# An antibody Fv against a phasin domain-containing protein

Target, a phasin domain-containing protein from Paraglaciecola agarilytica: MQQLNSNQHTAPRTLNGYIEAQAEQVTLNMQFETAQERTHWIEQHHKEIVDAAFKRFSADASARLRTVLSSSNCSLRM

Starting Fv: VH: QVQLQQSDAELVKPGASVKISCKASGYTSTLADMHWVKQKPEQGLEWIGYISTVLNIIKYNEKFKGKATLTADKSSSTAYMQLNSLTSEDSAVYFCKMPSFRYWGQGTTLTVSS VL: DIVMTQSQKFMSTSLGNRVSVTCKASQNIEDFLAWFQQKPGQSPKTLIYSASSRHSGVPDRFTGSGSGTDFTLTINNVQSEDLAEYFCQQFYDFKPTFGGGTKLEIK

Backbone model:
């Protein structure tokens, strides 16, 4: 079983955590003159950020479920 | 310093299409958002739309939907605008600009003549 | 759409004078306003962002003021190289809109 070696790979557990992480990620390499400009840009694109965060949240939840099911080695192995 | 270098002026016939490029260089050479603006002689500036490579979205001014198609190539730090079904009303100088307000390309003059 | 209005289409002045270019927004845009200078045959050059902050390399004689709906670009000690058109732009909305411009002539 492959070990998780870094806090850098720990996904947030809540949807709000995913939204915050998404906003940070998309703005990481953008250039803003002020923190207010960055905050304003995030507010302008709130829907797109939330949509992307939700897709990631849902995908990670599905992947965690598949891992649990595959490790149980039960009659559901179909 | 940031530089936005646009492709050369174009002279085309009505009905044709043209693809204008805008290459970013300097410390902000990674594309994020790129806006496109139209300026006709003696007229104001019109926003055409923008492409965001960080959000993977494109937004258009309703006036330019169907007229303009925005694309980007992150590996070459180049944004593109294709203008279709050209008419004399499309004759203008077209600018790319970085997000918000800071950096403008040098402009690409498009002339559509019979 | 947020309408940006520059009521002065032309202004004439003499070297060394002070001039003020005005811009009015159709709604409160806080301080999300920029000023540009465009010389004939050139692309716009950013002068002021966030209503009052000078962009890198812009002389101190250019100052921006105002917030909300009423904004002013003031040019002190006008120089010959200031012959240009001046535009305001709001970036409060993701869809930017521009003022109609003010052409500065020097007598």
């Amino acid at each position: 079983m492959q070990q998780l070696n870094s806090n850098q790979h720990t996904a947030p557990r809540t949807l709000n955590g995913y939204i915050e992480a998404q906003a940070e990620q998309v703005t990481l390499n953008m250039q803003f003159e002020t923190a207010q400009e960055r905050t304003h840009w995030i507010e302008q694109h709130h829907k797109e950020i939330v949509d992307a965060a939700f897709k990631r949240f849902s995908a990670d939840a599905s992947a965690r479920l598949r891992t649990v099911l595959s490790s149980s080695n039960c009659s559901l192995r179909m | 310093q940031v530089q936005l270098q646009q492709s050369d002026a174009e002279l085309v016939k009505p009905g044709a299409s043209v693809k204008i490029s805008c290459k970013a260089s300097g410390y902000t050479s990674t594309l994020a958002d790129m806006h496109w603006v139209k300026q006709k002689p003696e007229q104001g500036l019109e926003w055409i739309g923008y492409i965001s490579t960080v959000l993977n979205i494109i937004k258009y001014n309703e006036k330019f939907k169907g007229k303009a198609t925005l694309t980007a190539d992150k590996s070459s730090s180049t944004a593109y605008m294709q203008l279709n079904s050209l008419t004399s009303e499309d004759s203008a100088v077209y600018f790319c600009k970085m997000p918000s307000f800071r950096y403008w390309g040098q402009g690409t003059t498009l002339t559509v003549s019979s | 759409d947020i309408v940006m209005t520059q009521s002065q289409k032309f202004m004439s002045t003499s070297l060394g004078n002070r001039v003020s270019v005005t811009c009015k927004a159709s709604q409160n845009i806080e301080d999300f306003l920029a000023w540009f200078q465009q010389k004939p045959g050139q692309s716009p050059k950013t002068l002021i962002y966030s209503a009052s902050s000078r962009h890198s390399g812009v002389p101190d004689r250019f100052t921006g003021s105002g917030s909300g709906t009423d904004f002013t670009l003031t040019i002190n000690n006008v120089q010959s190289e200031d012959l240009a058109e001046y535009f305001c732009q709001q970036f409060y909305d993701f869809k930017p809109t521009f003022g109609g411009g003010t052409k500065l002539e020097i007598k």

The site combined helical target residues V26, E37, H40, W41, Q44, H45 and E48 with a loop carrying M30, Q31 and E33. The heavy chain covered target W41 and H45 and formed salt bridges to the glutamates, while the backbone of light CDR3 hydrogen-bonded to target H40 and Q44.

Numbering is sequential along each chain, and binder residues are labelled heavy or light. All structures and outcomes here are model predictions, which experiments might not bear out.

## 1. Heavy 32, 50 and 54

The binder bearing heavy A32->F/Y50->H/V54->F was predicted to engage the target far less tightly than the starting design. Heavy A32 had rested against target M30, heavy V54 against target V26 and W41, and heavy Y50 had hydrogen-bonded to target H45. The variant had no reliable pose, but phenylalanines may have crowded places suited to small side chains.

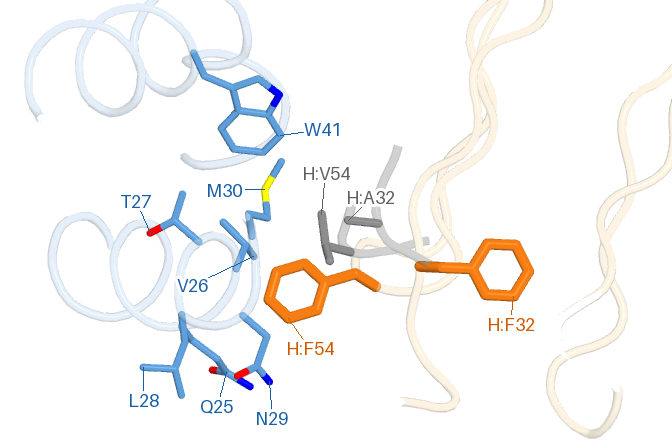
Heavy V54->F/A32->F laid onto the earlier pose near target V26, M30 and W41, with old side chains gray, new ones orange and target residues blue. Here and below, any dashes link polar atoms that lie close in one sampled model; only those that persist from model to model count as bonds in the text.

## 2. Heavy 55, light 31 and 91

Predicted binding under heavy L55->E and light D31->N/F91->H was impaired. Heavy L55 had nestled among target V26, W41 and H45, where a carboxylate would plausibly be costly to bury. Light D31 had only grazed target Q36, and light F91 had bonded through its backbone. The new contacts were uncertain.

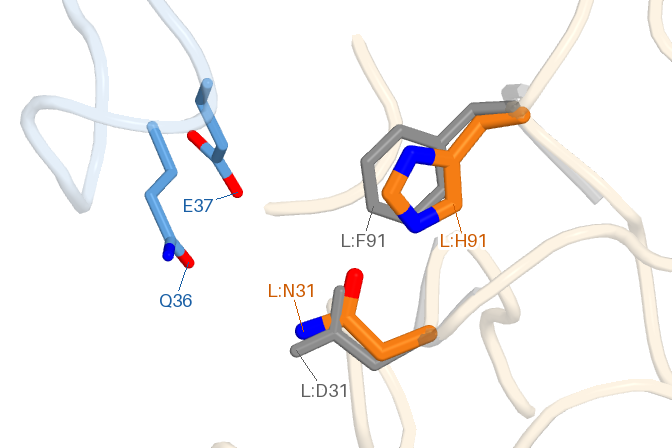
Light F91->H/D31->N laid onto the earlier pose, with target Q36 and E37.

## 3. Heavy 101, light 50 and 92

Given heavy F101->L and light S50->N/Y92->W, computed binding dropped sharply. Only light Y92 had been firmly engaged, lying against target H40 and bonding through its backbone to H40 and Q44. A bulkier indole may have disturbed that arrangement, though no dependable pose emerged to show it.

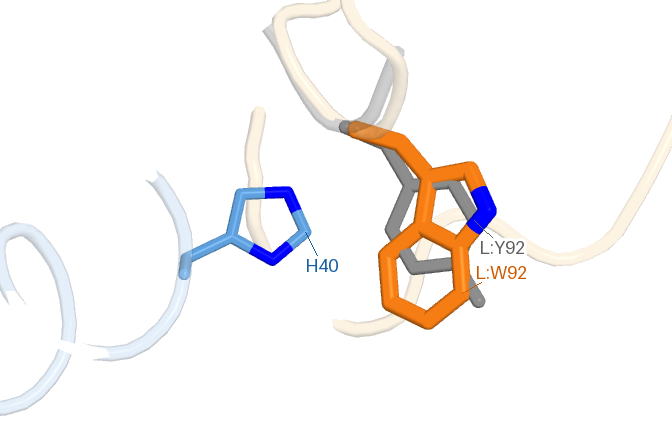
Light Y92->W laid onto the earlier pose beside target H40.

## 4. Heavy 50, 55 and 101

In silico, heavy Y50->F/L55->Y/F101->N lowered affinity greatly. Phenylalanine lacked the hydroxyl with which heavy Y50 could bond to target H45, and tyrosine may have overfilled the niche of heavy L55. Heavy F101 had made no lasting contact. With the pose unresolved, the causes could not be separated.

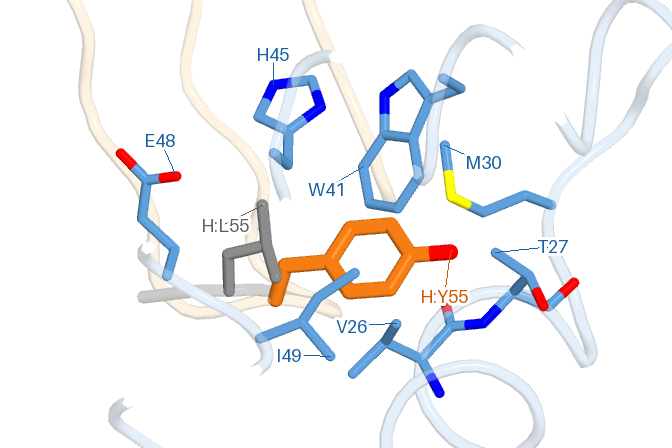
Heavy L55->Y laid onto the earlier pose among target V26, W41, H45 and E48.

## 5. Heavy 50 and 59, light 32 and 50

Heavy Y50->L/K59->L with light F32->Q/S50->Y sent predicted binding far below the best design so far. The mutations removed the groups that had bonded to target H45, paired with target E48 and covered target H40, and added bulk near target E37. Any of these could have mattered, and the variant could not be placed with confidence.

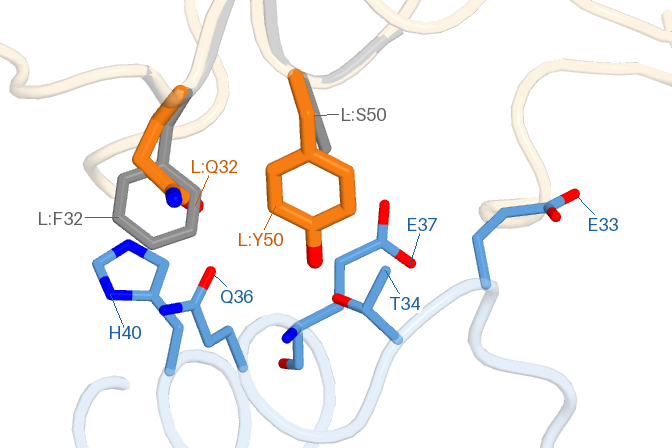
Light S50->Y/F32->Q laid onto the earlier pose near target Q36, E37 and H40.

## 6. Heavy 27 and 33, light 94

The binder bearing heavy Y27->E/D33->I and light F94->Y was expected to hold the target less tightly than the best design so far. Heavy Y27 had touched target Q31, and light F94 target Q44. No trustworthy pose was found, but isoleucine could not accept the hydrogen bond that target W41 had offered heavy D33, a plausible cost.

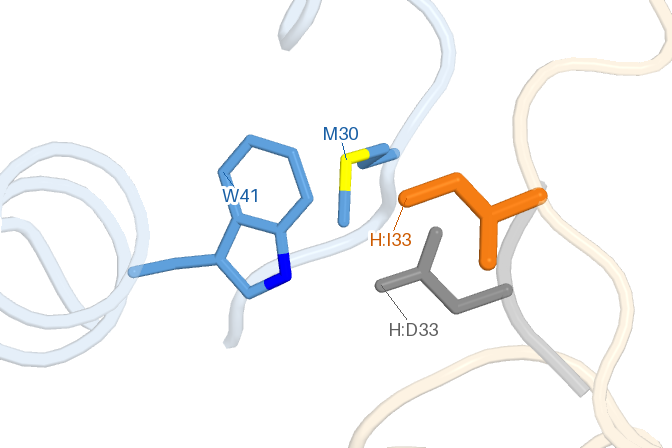
Heavy D33->I with target M30 and W41.

## 7. Heavy 100 and light 32

Modelled binding under heavy S100->H and light F32->Y was severely impaired. Heavy S100 had lacked a stable contact, and light F32 had leaned on target H40. The variant's pose was uncertain, and the old contacts did not explain the loss.

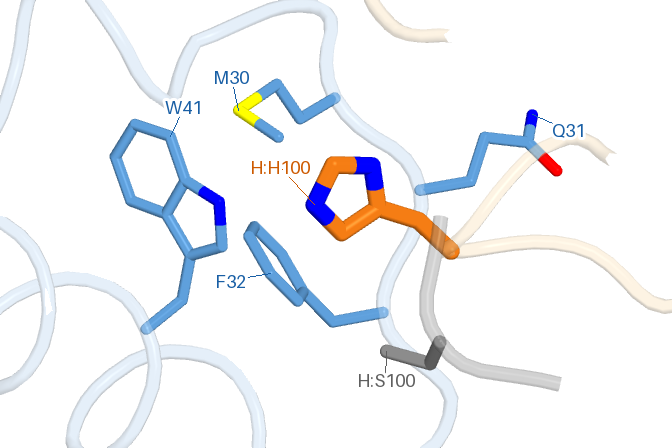
Heavy S100->H laid onto the earlier pose near target M30, Q31, F32 and W41.

## 8. Light 32 and 94

Given light F32->Y/F94->Y, predicted binding rose, and both mutations were carried forward. Light Y32 still covered target H40 and now reached Q36, while light Y94 stayed against target Q44. Heavy F101 settled against target E33, and heavy R102 traded its salt bridge to that glutamate for a hydrogen bond to the backbone of target Q31.

Hydroxylated rings may have suited these polar neighbours. Each mutation had also appeared in a losing variant, so its companions evidently mattered.

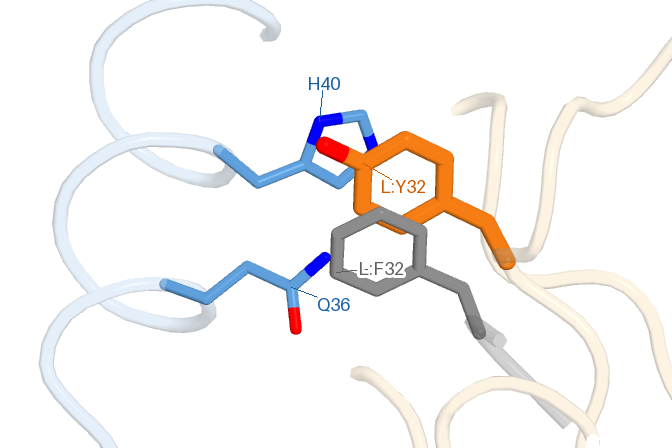
Light F32->Y with target Q36 and H40.

## 9. Heavy 27 and 54, light 92

In silico, heavy Y27->F/V54->F with light Y92->S cut affinity steeply, leaving no credible pose. Heavy V54 had by then sat against target M30 and W41, and a second loss involving phenylalanine there suggested limited room. Light Y92 had bonded through its backbone, which its ring may have helped to position.

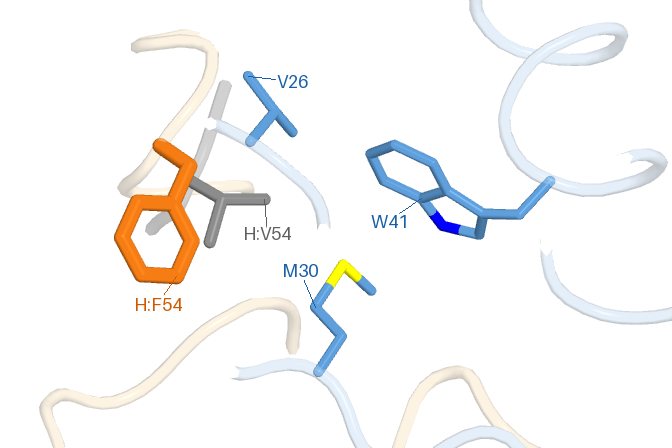
Heavy V54->F with target V26, M30 and W41.

## 10. Heavy 33 and light 92

Heavy D33->W with light Y92->L put computed binding far below the best design so far. Tryptophan replaced a small acceptor for the indole NH of target W41 with a bulky ring unable to play that role. Leucine might also have unsettled the light-chain backbone at target H40 and Q44. No firm pose was available to test either idea.

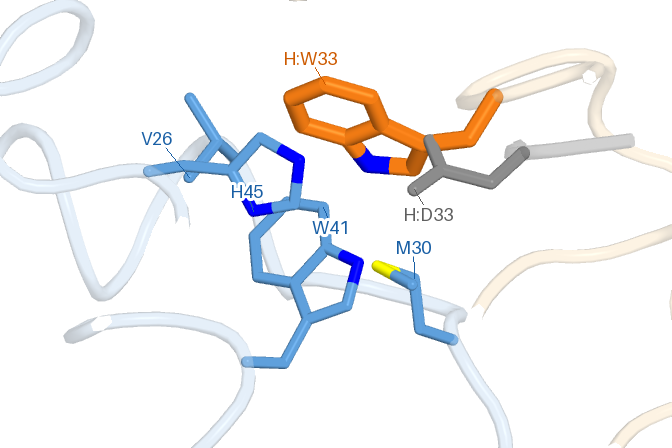
Heavy D33->W among target V26, M30, W41 and H45.

## 11. Heavy 33 and 103, light 91

The binder bearing heavy D33->E/Y103->H and light F91->Y was predicted to engage the target more tightly, and became the best design so far. Heavy E33 kept the hydrogen bond to target W41 but no longer lay against it. Light Y91 retained the backbone bonds to target H40 and Q44, and heavy H103 lost a faint contact with target E33. The longer carboxylate may have bonded more comfortably, but these contacts did not clearly explain the gain.

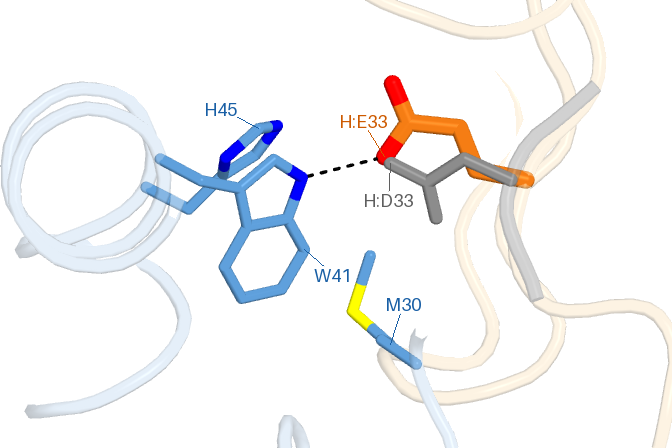
Heavy D33->E with target M30, W41 and H45.

## 12. Heavy 57, 59 and 101

Predicted binding under heavy I57->H/K59->R/F101->V was badly impaired. Heavy I57 and K59 had met target E48, by nonpolar contact and a salt bridge respectively, and heavy F101 had spanned target E33 and E37. Arginine preserved the charge, so altered shape or the lost ring seemed likelier causes, although the new pose was undetermined.

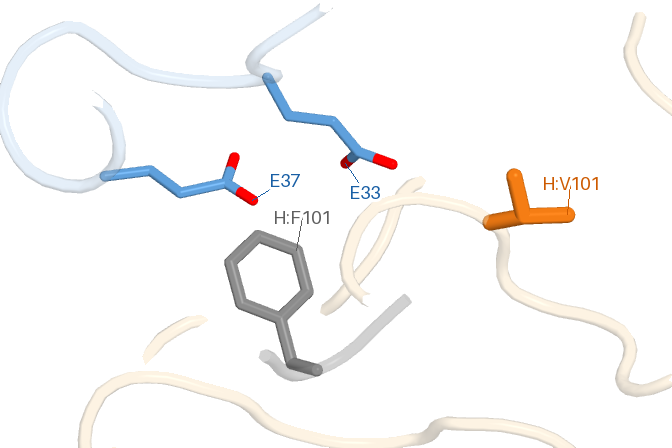
Heavy F101->V laid onto the earlier pose beside target E33 and E37.

## 13. Heavy 27 and 50, light 94

Given heavy Y27->H/Y50->S and light Y94->H, computed binding stayed about level, and the mutations were not kept. Neither new heavy residue held a contact, so the bond from heavy Y50 to target H45 disappeared. Light H94, however, pressed against H45 and hydrogen-bonded to it, where tyrosine had only brushed it. Heavy S100 also came against target E37. These gains may have offset the loss, suggesting that either chain could serve target H45.

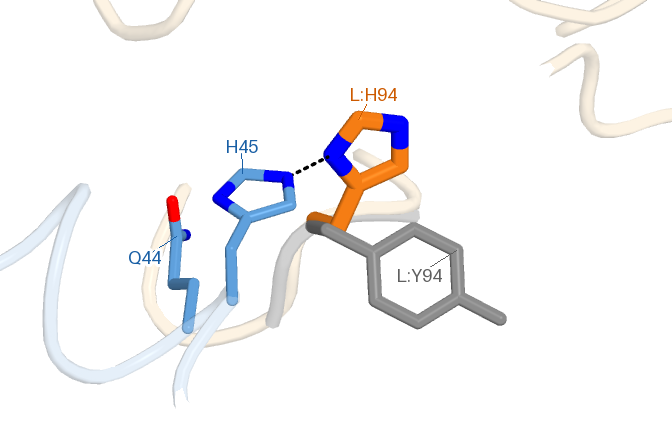
Light Y94->H with target Q44 and H45.

## 14. Heavy 55, light 31, 32 and 50

In silico, heavy L55->E with light D31->N/Y32->N/S50->T reduced affinity drastically and gave no convincing pose. Glutamate again replaced the leucine beside target V26 and W41, and could have repelled nearby target E48. Light N32 lacked the ring that had covered target Q36 and H40, while threonine may have disturbed the hydrogen bond from light S50 to Q36.

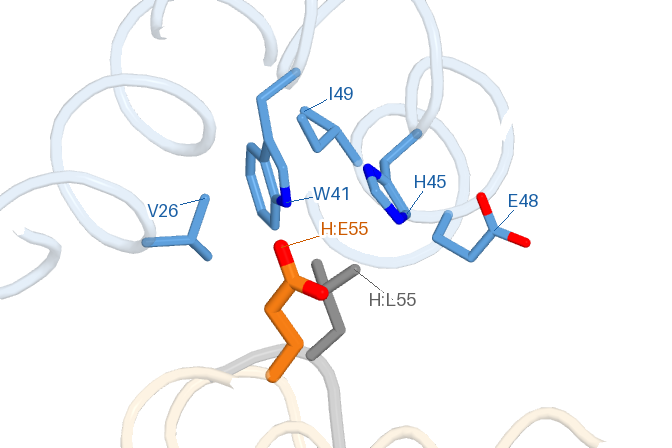
Heavy L55->E laid onto the earlier pose among target V26, W41, H45 and E48.

## 15. Heavy 28 and 33, light 50 and 92

Heavy T28->V/E33->Y with light S50->L/Y92->F left predicted binding well below the best design so far, a large loss. The variant gave up the carboxylate that had bonded to target W41 and the serine hydroxyl at target Q36. Heavy T28 had been marginal, and light Y92 had bonded through its backbone. The lost polar groups were plausible causes, unconfirmed by any reliable pose.

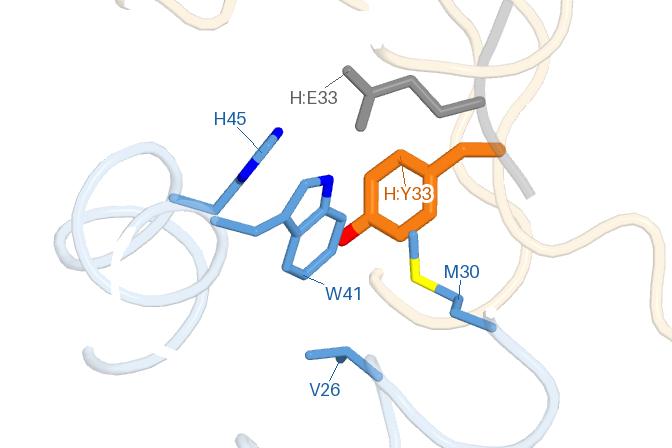
Heavy E33->Y among target V26, M30, W41 and H45.

## 16. Heavy 100 and 103, light 93 and 94

The binder bearing heavy S100->H/H103->Y and light D93->T/Y94->R was predicted to engage the target more tightly than the best design so far, and was kept. Heavy H100 retained serine's hydrogen bond to target E37, added one to Q44, and lay against E37 and W41. Light R94 stretched along target Q44 and H45, bonded to the Q44 backbone and formed a salt bridge with E48, which heavy K59 relinquished. Light T93 preserved the backbone bond to target Q44, and the restored heavy Y103 made no stable contact.

The histidine and arginine plausibly drove the gain, though neither was isolated. Heavy S100->H had accompanied a large loss in variant 7, so its value apparently depended on its surroundings.

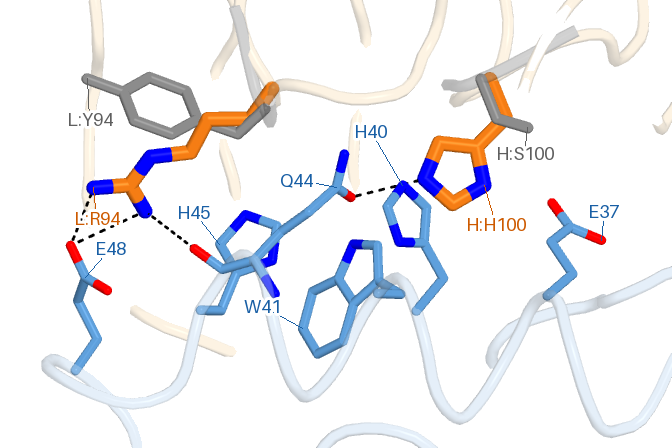
Heavy S100->H and light Y94->R with target E37, H40, W41, Q44, H45 and E48.

## What the predictions favor

Variant 16 was the best design overall, carrying heavy D33->E/S100->H and light F32->Y/F91->Y/D93->T/F94->R. Its predicted binding far exceeded that of the start, with a moderately confident interface.

Final Fv: VH: QVQLQQSDAELVKPGASVKISCKASGYTSTLAEMHWVKQKPEQGLEWIGYISTVLNIIKYNEKFKGKATLTADKSSSTAYMQLNSLTSEDSAVYFCKMPHFRYWGQGTTLTVSS VL: DIVMTQSQKFMSTSLGNRVSVTCKASQNIEDYLAWFQQKPGQSPKTLIYSASSRHSGVPDRFTGSGSGTDFTLTINNVQSEDLAEYFCQQYYTRKPTFGGGTKLEIK

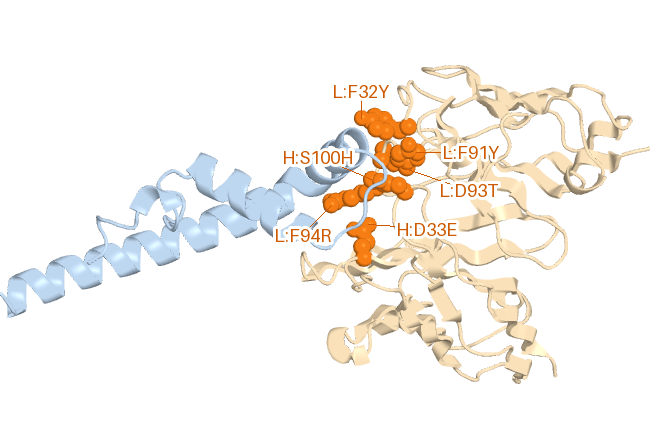
The final complex, with the target pale blue, the binder pale orange and side chains that differ from the start as orange spheres.

The predictions favored a carboxylate at heavy 33 to bond with target W41, with compact nonpolar residues at heavy 32, 54 and 55 against target M30, V26 and W41. Target H45 appeared to want a hydrogen-bonding partner, such as heavy Y50. In the final setting, histidine at heavy 100 bridged target E37 and Q44, phenylalanine at heavy 101 covered target E33 and E37, and arginine at light 94 paired with target E48. Target H40 and Q44 were best served by the backbone of light 91 to 93, with tyrosines at light 32, 91 and 92.

Changes to avoid, judged only from combined mutations, were aromatic bulk at heavy 54 or 55, acid at heavy 55, loss of the carboxylate at heavy 33, and replacement of heavy F101, light S50 or light Y92.